# Fitting a minibinder to the acyl-CoA dehydrogenase FadE27

The site on the acyl-CoA dehydrogenase FadE27 from Thauera sp. poses two chemical problems at once. Its exposed N-terminal strand offers backbone groups that need hydrogen-bond partners, while neighboring helices present nonpolar side chains interspersed with charges. A 75-residue minibinder has to accommodate both. Every structure and binding change here comes from a computational model, with nothing observed experimentally.

Target sequence: MADISFRNTPGLAVLGGRALDWVNEMAIACLASLQQGVTQEQLRRTAEYVSERKQFDRPIGTFQLVQGQMADGYILMQAQRSALSQLVWRLDAGLPCVPQAHAVRAQSNELGLKVGRVAQHVHGGMGVDVTYHIHRFMFWCRALAAELGSAEQHLQALGHWLSDNDTLGWKYDLPEDR

Starting binder: GITFRFELTRVPSEDSDDPSREDLELRIEVSDFDGEPDPPSKTVTRTLPADASPSEIREAFEEGTSELAEFMIDN

Predicted starting complex, target first:
Amino acid sequence: MADISFRNTPGLAVLGGRALDWVNEMAIACLASLQQGVTQEQLRRTAEYVSERKQFDRPIGTFQLVQGQMADGYILMQAQRSALSQLVWRLDAGLPCVPQAHAVRAQSNELGLKVGRVAQHVHGGMGVDVTYHIHRFMFWCRALAAELGSAEQHLQALGHWLSDNDTLGWKYDLPEDR
Amino acid sequence: GITFRFELTRVPSEDSDDPSREDLELRIEVSDFDGEPDPPSKTVTRTLPADASPSEIREAFEEGTSELAEFMIDN
């Protein structure tokens, strides 16, 4: 469980009622950044493994199925990095970012789960020493996913946010975003 | 289970003769409870001027989470 607190911070009190939202959104950015760092290293180690491990006298990274799984992981990682960059930019600009925070949470959760599955699959029936690192990364990814919440949860929350705002029909098109 | 903690507090400034002068202390912590009596944890602290902007505070948190990520990768 993430504990988030600000004590004796009058500078943030200038934000008024938005101080709680800013705290939550910054914590989401931090958790997503942790998930990005962990999954990046997990993918790096997995890429190294598939370049070295051989089946049928060739590295398993040359088989089309393995290439596709690795590519799927990299695509999700780049998508999550882009979404996180947008959230960070809006936080720095003092712009509202509620839907961006939901998207980042959903994409960060999907990234952790997908990379974990890819790493586990390509390592297959490997010995304990190699799989120990994979289990540790999966442990961290699941812990972060628990704090970030499920993709379905955040897509539902995004839907509720859109239904409650007068800007329905202009998704992410708030007056300050023109 | 795992606990992540993010704190920002005001603390007295050590660099000022003015007792009303304050700094911000950022604290980031993770604890892993995997069944060990003393599970590994990591705490990162940073100090900012009290007049730090929201973006400066966010950058300090980003810097601290990068250090925390390195710990998580190694452990």

The binder's first strand pairs with the target's N-terminus, and its helix lies across the target's helices. Each mutant is built on and compared with the current lead, initially the starting binder. Residues belong to the binder unless marked as the target's.

## R10Y

R10Y is predicted to weaken binding. On the first strand, Arg10 rests against target Asn8, whereas tyrosine reaches target Thr9 and Gly11. An aromatic ring may suit this polar loop poorly, though the contacts alone do not explain the loss.

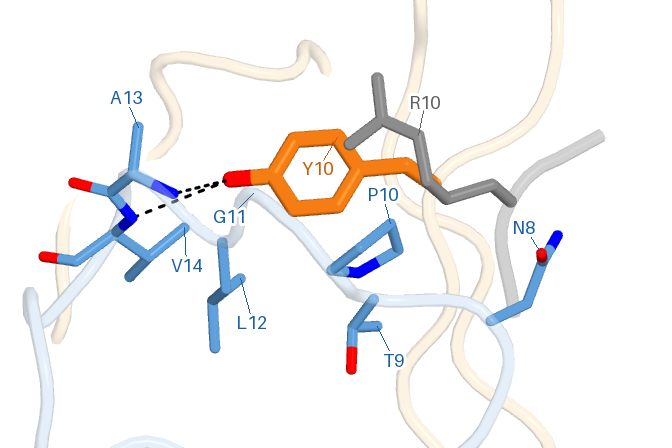
R10Y near target Asn8, Thr9 and Gly11, with the old side chain gray, the new one orange and target residues blue. These views use one predicted model apiece and draw its polar contacts as dashes; the discussion ignores those that don't recur across predictions.

## E7A

With E7A, predicted binding is about the same. Alanine gives up the strand's salt bridge to target Arg7, and the pose shifts. Phe4 loses some contacts while Ala69 and Ile73 gain others, so the bridge appears dispensable or compensated. The substitution is not kept.

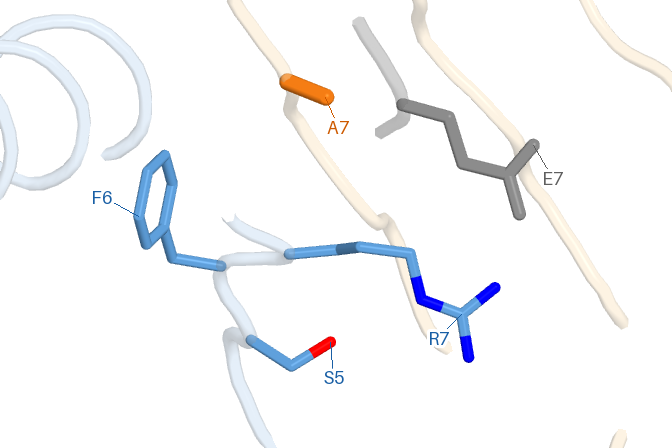
E7A beside target Ser5, Phe6 and Arg7.

## P54L

P54L is predicted to strengthen binding. At the start of the helix, proline touches target Trp22, and leucine extends that contact to target Leu15, plausibly burying more nonpolar surface. Elsewhere, Ser55 gains a hydrogen bond to target Asp92, Leu24 meets target Thr9, and Glu7 loses its salt bridge. This mutant becomes the current lead.

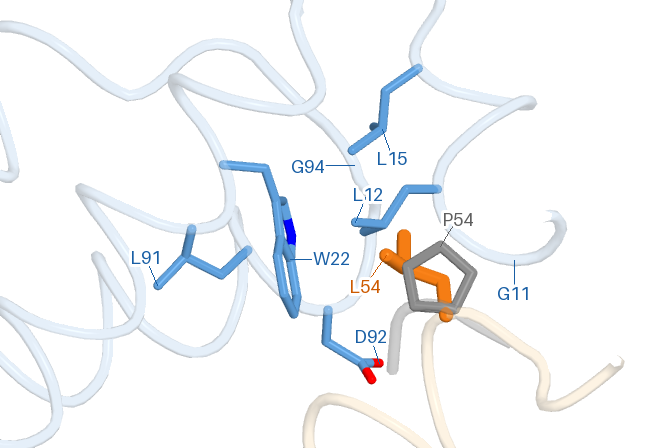
P54L with target Leu15, Trp22 and their neighbors.

## R58G

The model predicts that R58G greatly weakens binding. From the helix, Arg58 lies against target Trp22 and Met26 and forms a salt bridge with target Asp92. Glycine only grazes target Val88, and in the shifted pose Leu54 leaves target Leu15. Arginine probably serves through both its hydrocarbon stem and its charge, although glycine may also destabilize the helix.

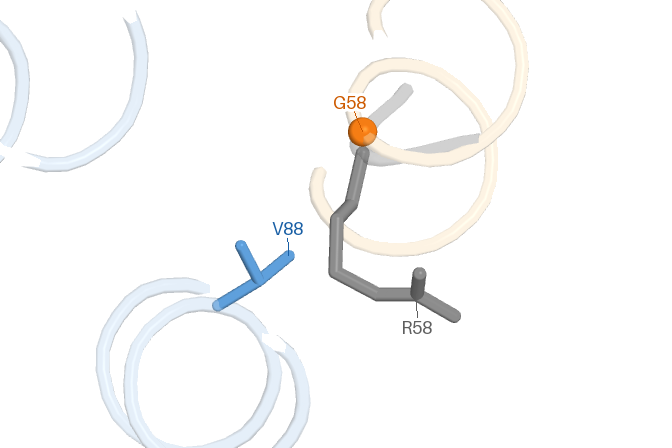
R58G near target Val88, with the old binder laid onto the new pose.

## F4V + L8F + T65V + I73V

Together, these substitutions are predicted to weaken binding sharply, leaving no reliable pose. In the current lead, Phe4 sits among target Leu31, Leu34, Ala143 and Leu144, and Leu8 pairs with the backbone of target Ser5. On the helix, Thr65 meets target Cys30 and Leu34, and Ile73 meets target Glu41 and Phe137. Valine may underfill the Phe4 pocket, but its effect is not isolated.

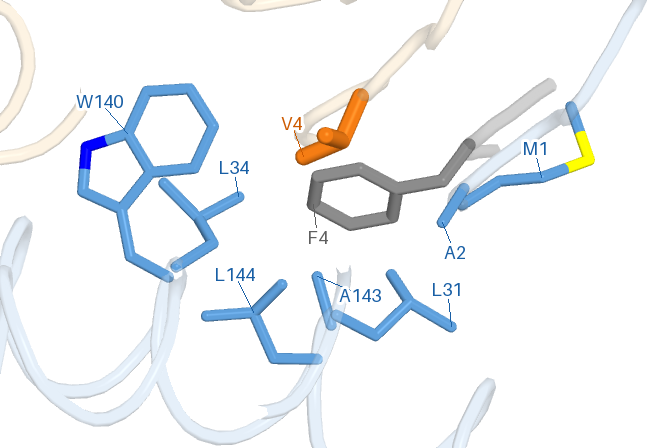
F4V among target Leu31, Leu34, Trp140, Ala143 and Leu144.

## R10F

R10F is predicted to weaken binding severely. Arg10 touches target Asn8 and Pro10, but the mutant cannot be placed with confidence. Together with the tyrosine result, this suggests that position 10 disfavors aromatic rings.

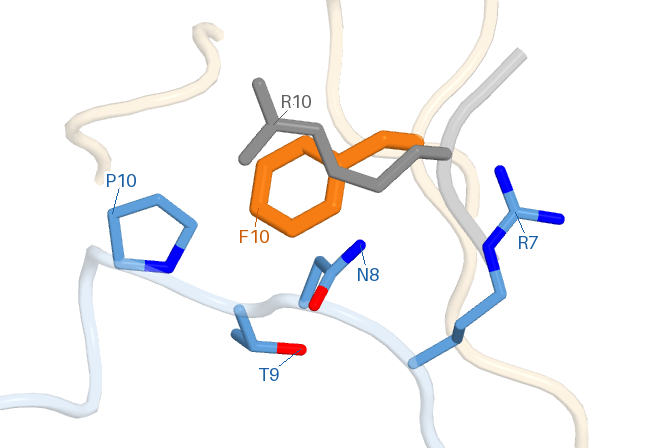
R10F beside target Arg7, Asn8, Thr9 and Pro10.

## F4K + E7R + F61Y + M72Y

Predicted binding weakens drastically with this set, and no dependable complex emerges. Lysine would put charge into Phe4's nonpolar pocket, and Arg7 could repel the target's own Arg7. The tyrosines add hydroxyls where Phe61 meets target Met26 and Cys30, and where Met72 meets target Leu34, Val38, Trp140 and Leu144. Any of these could contribute.

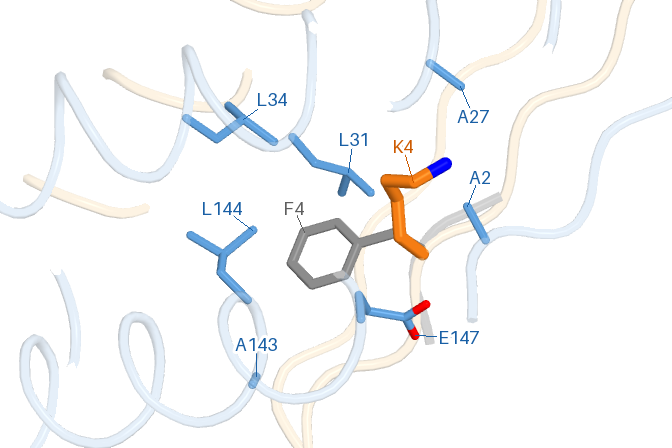
F4K near target Leu31, Leu34 and Leu144, with the mutant laid onto the earlier design's pose.

## E7S + R10E + A69L + D74E

This combination is predicted to strengthen binding. Ser7 touches target Asp3, while Glu10 leaves target Asn8 and Pro10 to lie against target Arg7 and hydrogen-bond to its backbone. On the helix, Ala69 only brushes target Leu34, but leucine covers target Leu34, Gly37 and Val38. Position 74 makes no steady contact either way.

Ala52 also gains a backbone hydrogen bond with target Gly11. Better polar pairing and fuller packing are both plausible causes, and no single substitution can take the credit. All four pass into the current lead.

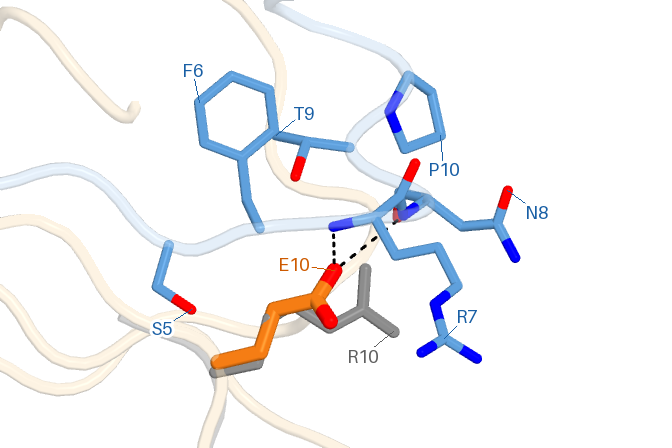
R10E along the target segment from Ser5 to Pro10.

## E10R + D51I + R58A + F71V

A large weakening of binding is predicted for this mutant, which has no trustworthy pose. It removes the side chains that hydrogen-bond to target Arg7 (Glu10), bridge to target Asp92 (Arg58) and touch target Trp140 (Phe71). Loop residue Asp51 has little contact to lose. Truncating Arg58 is a likely contributor, given R58G.

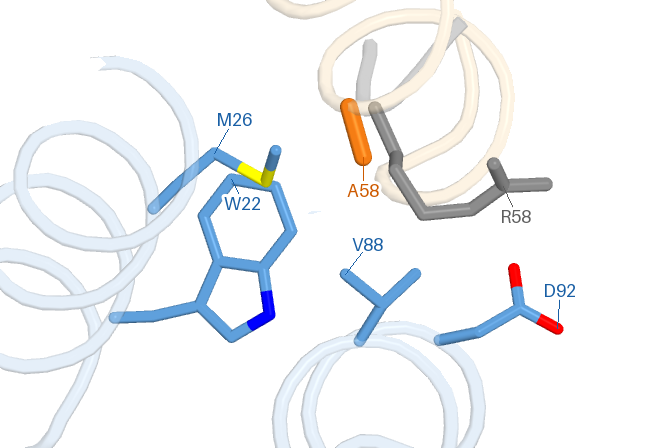
R58A near target Trp22, Met26, Val88 and Asp92, with the mutant laid onto the earlier design's pose.

## F4W + T9A + L69N + F71W

These changes leave predicted binding essentially level. Trp4 keeps most of the pocket contacts, Trp71 still meets target Trp140, and Ala9 loses target Ser5. Asn69 gives up target Val38 but hydrogen-bonds to the backbone of target Leu34. Gains and losses may cancel, and the current lead stands.

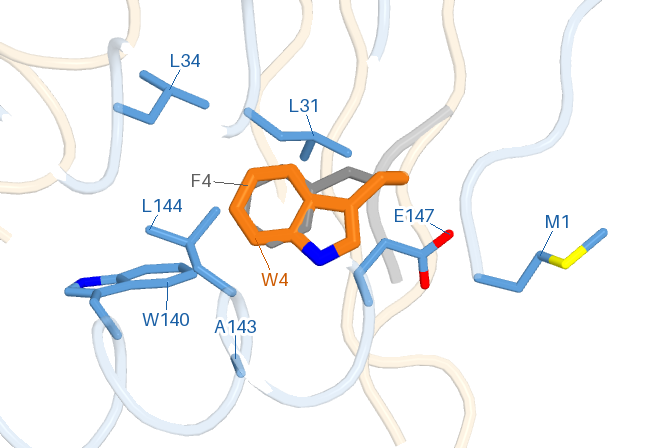
F4W among target Leu31, Leu34, Trp140, Leu144 and Glu147.

## S55A

S55A makes no appreciable difference to predicted binding and is set aside. Alanine drops the helix serine's hydrogen bond to target Asp92. That bond appears to add little, perhaps because Arg58 already engages the same carboxylate.

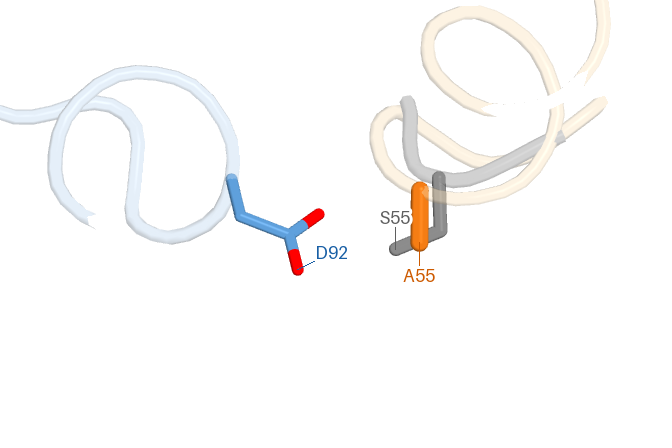
S55A beside target Asp92.

## F4W + T9A + L24I + G64A

Binding is predicted to hold steady with this group, which is not adopted. Trp4 packs against the same residues as phenylalanine, Ala9 touches target Ser5, and Ile24 touches target Thr9. Helix position 64 still has no stable target contact. The pocket at position 4 seems to accept either large aromatic ring.

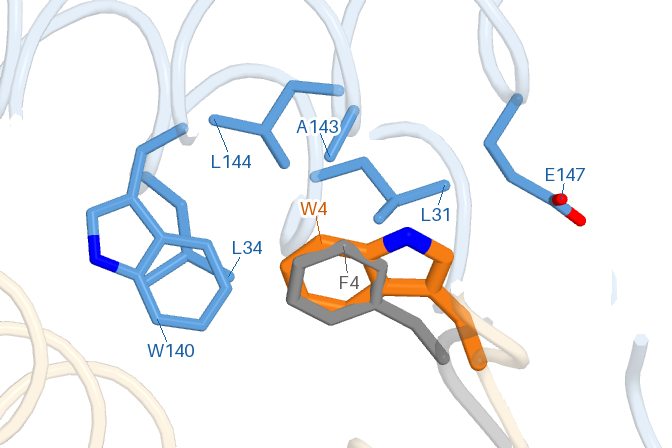
F4W with target Leu31, Leu34, Trp140, Ala143, Leu144 and Glu147.

## I2E + L8E + D51R + N75R

These substitutions are predicted to weaken binding greatly, and the pose shifts. Near the binder's N-terminus, Glu2 loses isoleucine's packing against target Phe139 and Ala143. Glu8 loses the backbone bond to target Ser5 and lies against target Leu15. Arg51 finds no steady partner, and terminal Arg75 loses the backbone hydrogen bond to target Arg136. Placing carboxylates at formerly nonpolar positions may cost more than a new salt bridge from Asp32 to target Arg136 repays.

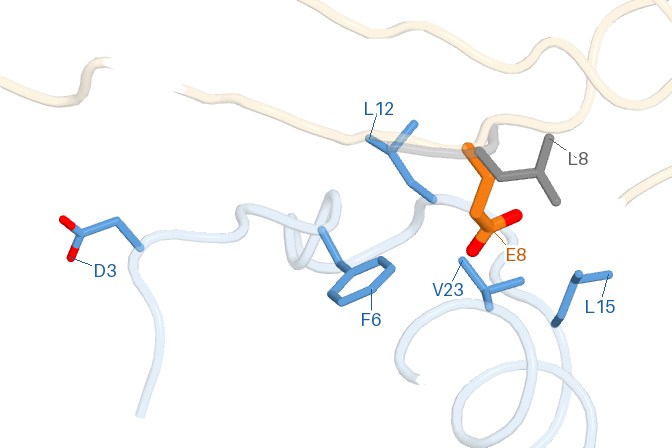
L8E near target Phe6, Leu12, Leu15 and Val23.

## L24I

On its own, L24I leaves predicted binding about unchanged. Both isomers reach target Thr9 from the second strand, so branching appears unimportant here. Leucine stays.

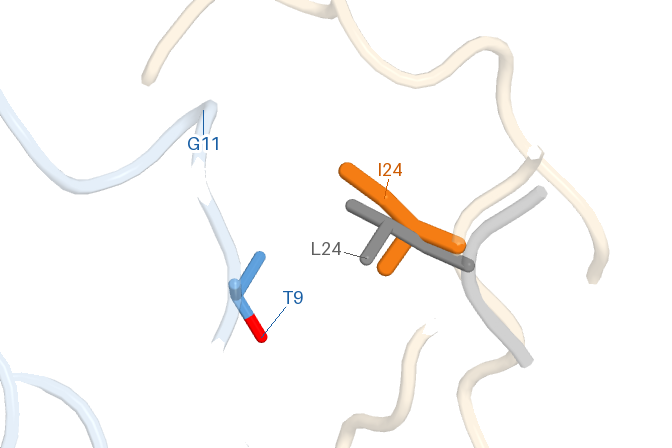
L24I beside target Thr9 and Gly11.

## S53Q + M72Y + I73D + N75Y

For this mutant, the model predicts much weaker binding and no credible pose. Loop residue Ser53 scarcely touches the target, but Met72 and Asn75 both make contacts at the binder's far end. Tyr72 may fit poorly against target Trp140 and Leu144, while Asp73 would bring negative charge toward target Glu41 and Phe137. The effects cannot be separated.

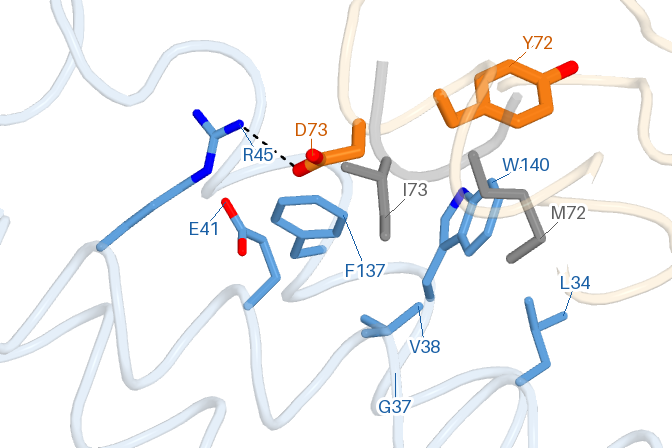
I73D and M72Y near target Leu34, Glu41, Phe137 and Trp140.

## L8W + E10V + M72F + I73K

Binding is predicted to weaken substantially with these changes. Trp8 trades the backbone bond with target Ser5 for one with target Arg7 and touches target Phe6, Thr9 and Leu12, while Val10 loses contact. Phe72 keeps target Trp140 and gains target Val38 but leaves target Leu34 and Leu144. Lys73 retains target Glu41 but loses target Phe137. The new packing apparently cannot offset these losses.

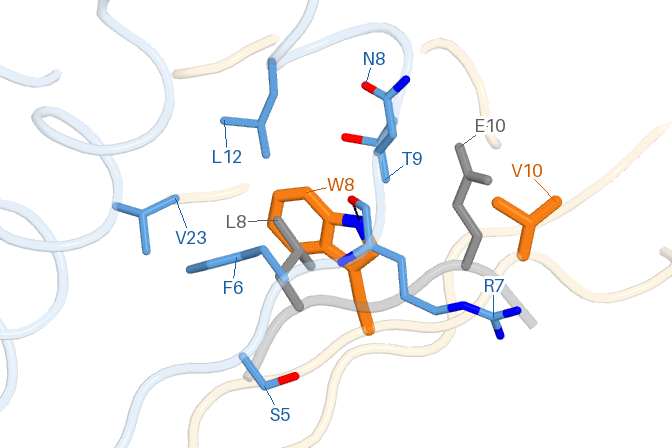
L8W and E10V with target Ser5, Phe6, Arg7, Thr9 and Leu12.

## L8E + A52N + S55Y + M72V

This set is predicted to weaken binding heavily, with no convincing pose. It alters the residues that hydrogen-bond to target Ser5 (Leu8), Gly11 (Ala52) and Asp92 (Ser55). Valine may also be too short to span target Leu34, Trp140 and Leu144 as Met72 does, though no single cause is established.

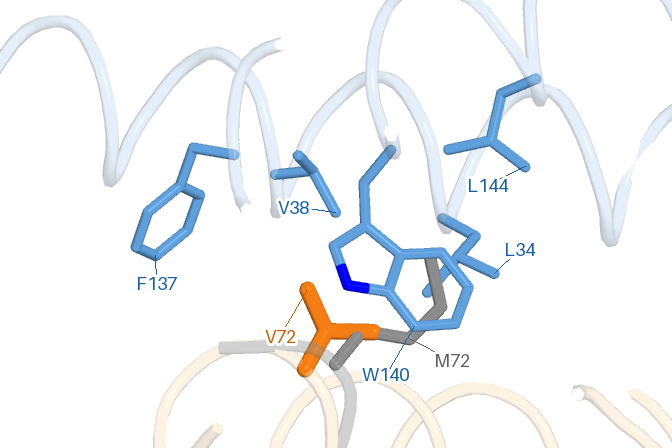
M72V among target Leu34, Val38, Phe137, Trp140 and Leu144.

## R5T

R5T neither strengthens nor weakens predicted binding noticeably. On the first strand, arginine hardly reaches target Met1, and threonine touches target Asp3 without evident benefit. Arginine is retained.

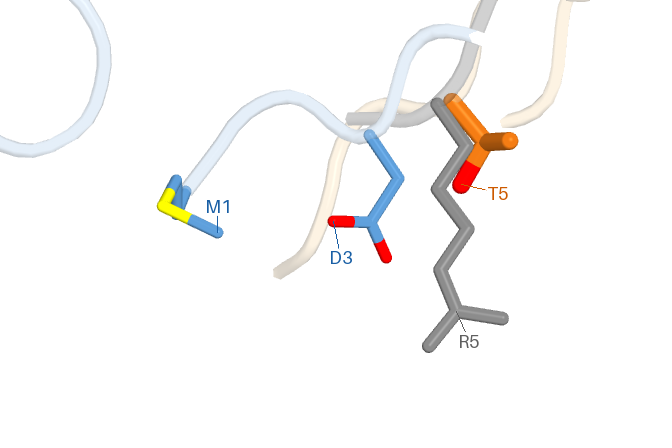
R5T beside target Met1 and Asp3.

## What the predictions favor

The best design carries P54L and E7S + R10E + A69L + D74E. It has a confidently modelled interface and is predicted to bind far more strongly than the starting binder.

Final binder: GITFRFSLTEVPSEDSDDPSREDLELRIEVSDFDGEPDPPSKTVTRTLPADASLSEIREAFEEGTSELLEFMIEN

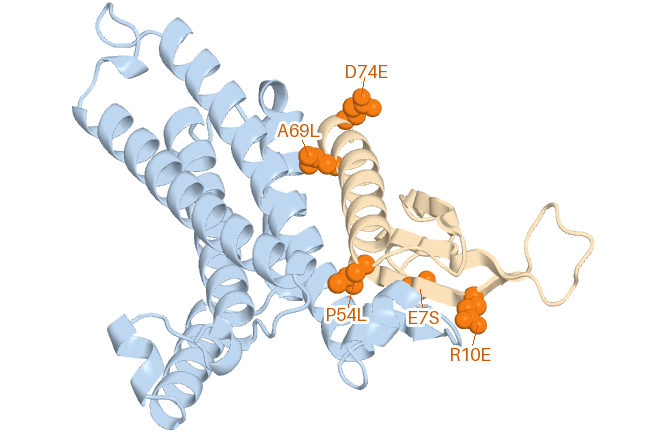
The final complex, with the target pale blue, the binder pale orange and side chains that differ from the start as orange spheres.

The predictions favor a strand paired with the target's N-terminus and a largely nonpolar helix face. Single substitutions give the firmest guidance: leucine at 54 against target Leu15 and Trp22, arginine at 58 reaching target Asp92, and no phenylalanine or tyrosine at 10.

Combined substitutions more tentatively favor a large aromatic at 4, leucine at 8, glutamate at 10, and leucine at 69, where asparagine may also serve. They support keeping flexible, nonpolar Met72 against target Trp140, and isoleucine at 2 and 73. The side-chain bonds from Glu7 and Ser55 appear optional.

The changes to avoid are truncating Arg58 and, less certainly, shrinking Phe4, giving position 72 a ring or a short branched side chain, or introducing charge at 2, 4, 8 or 73.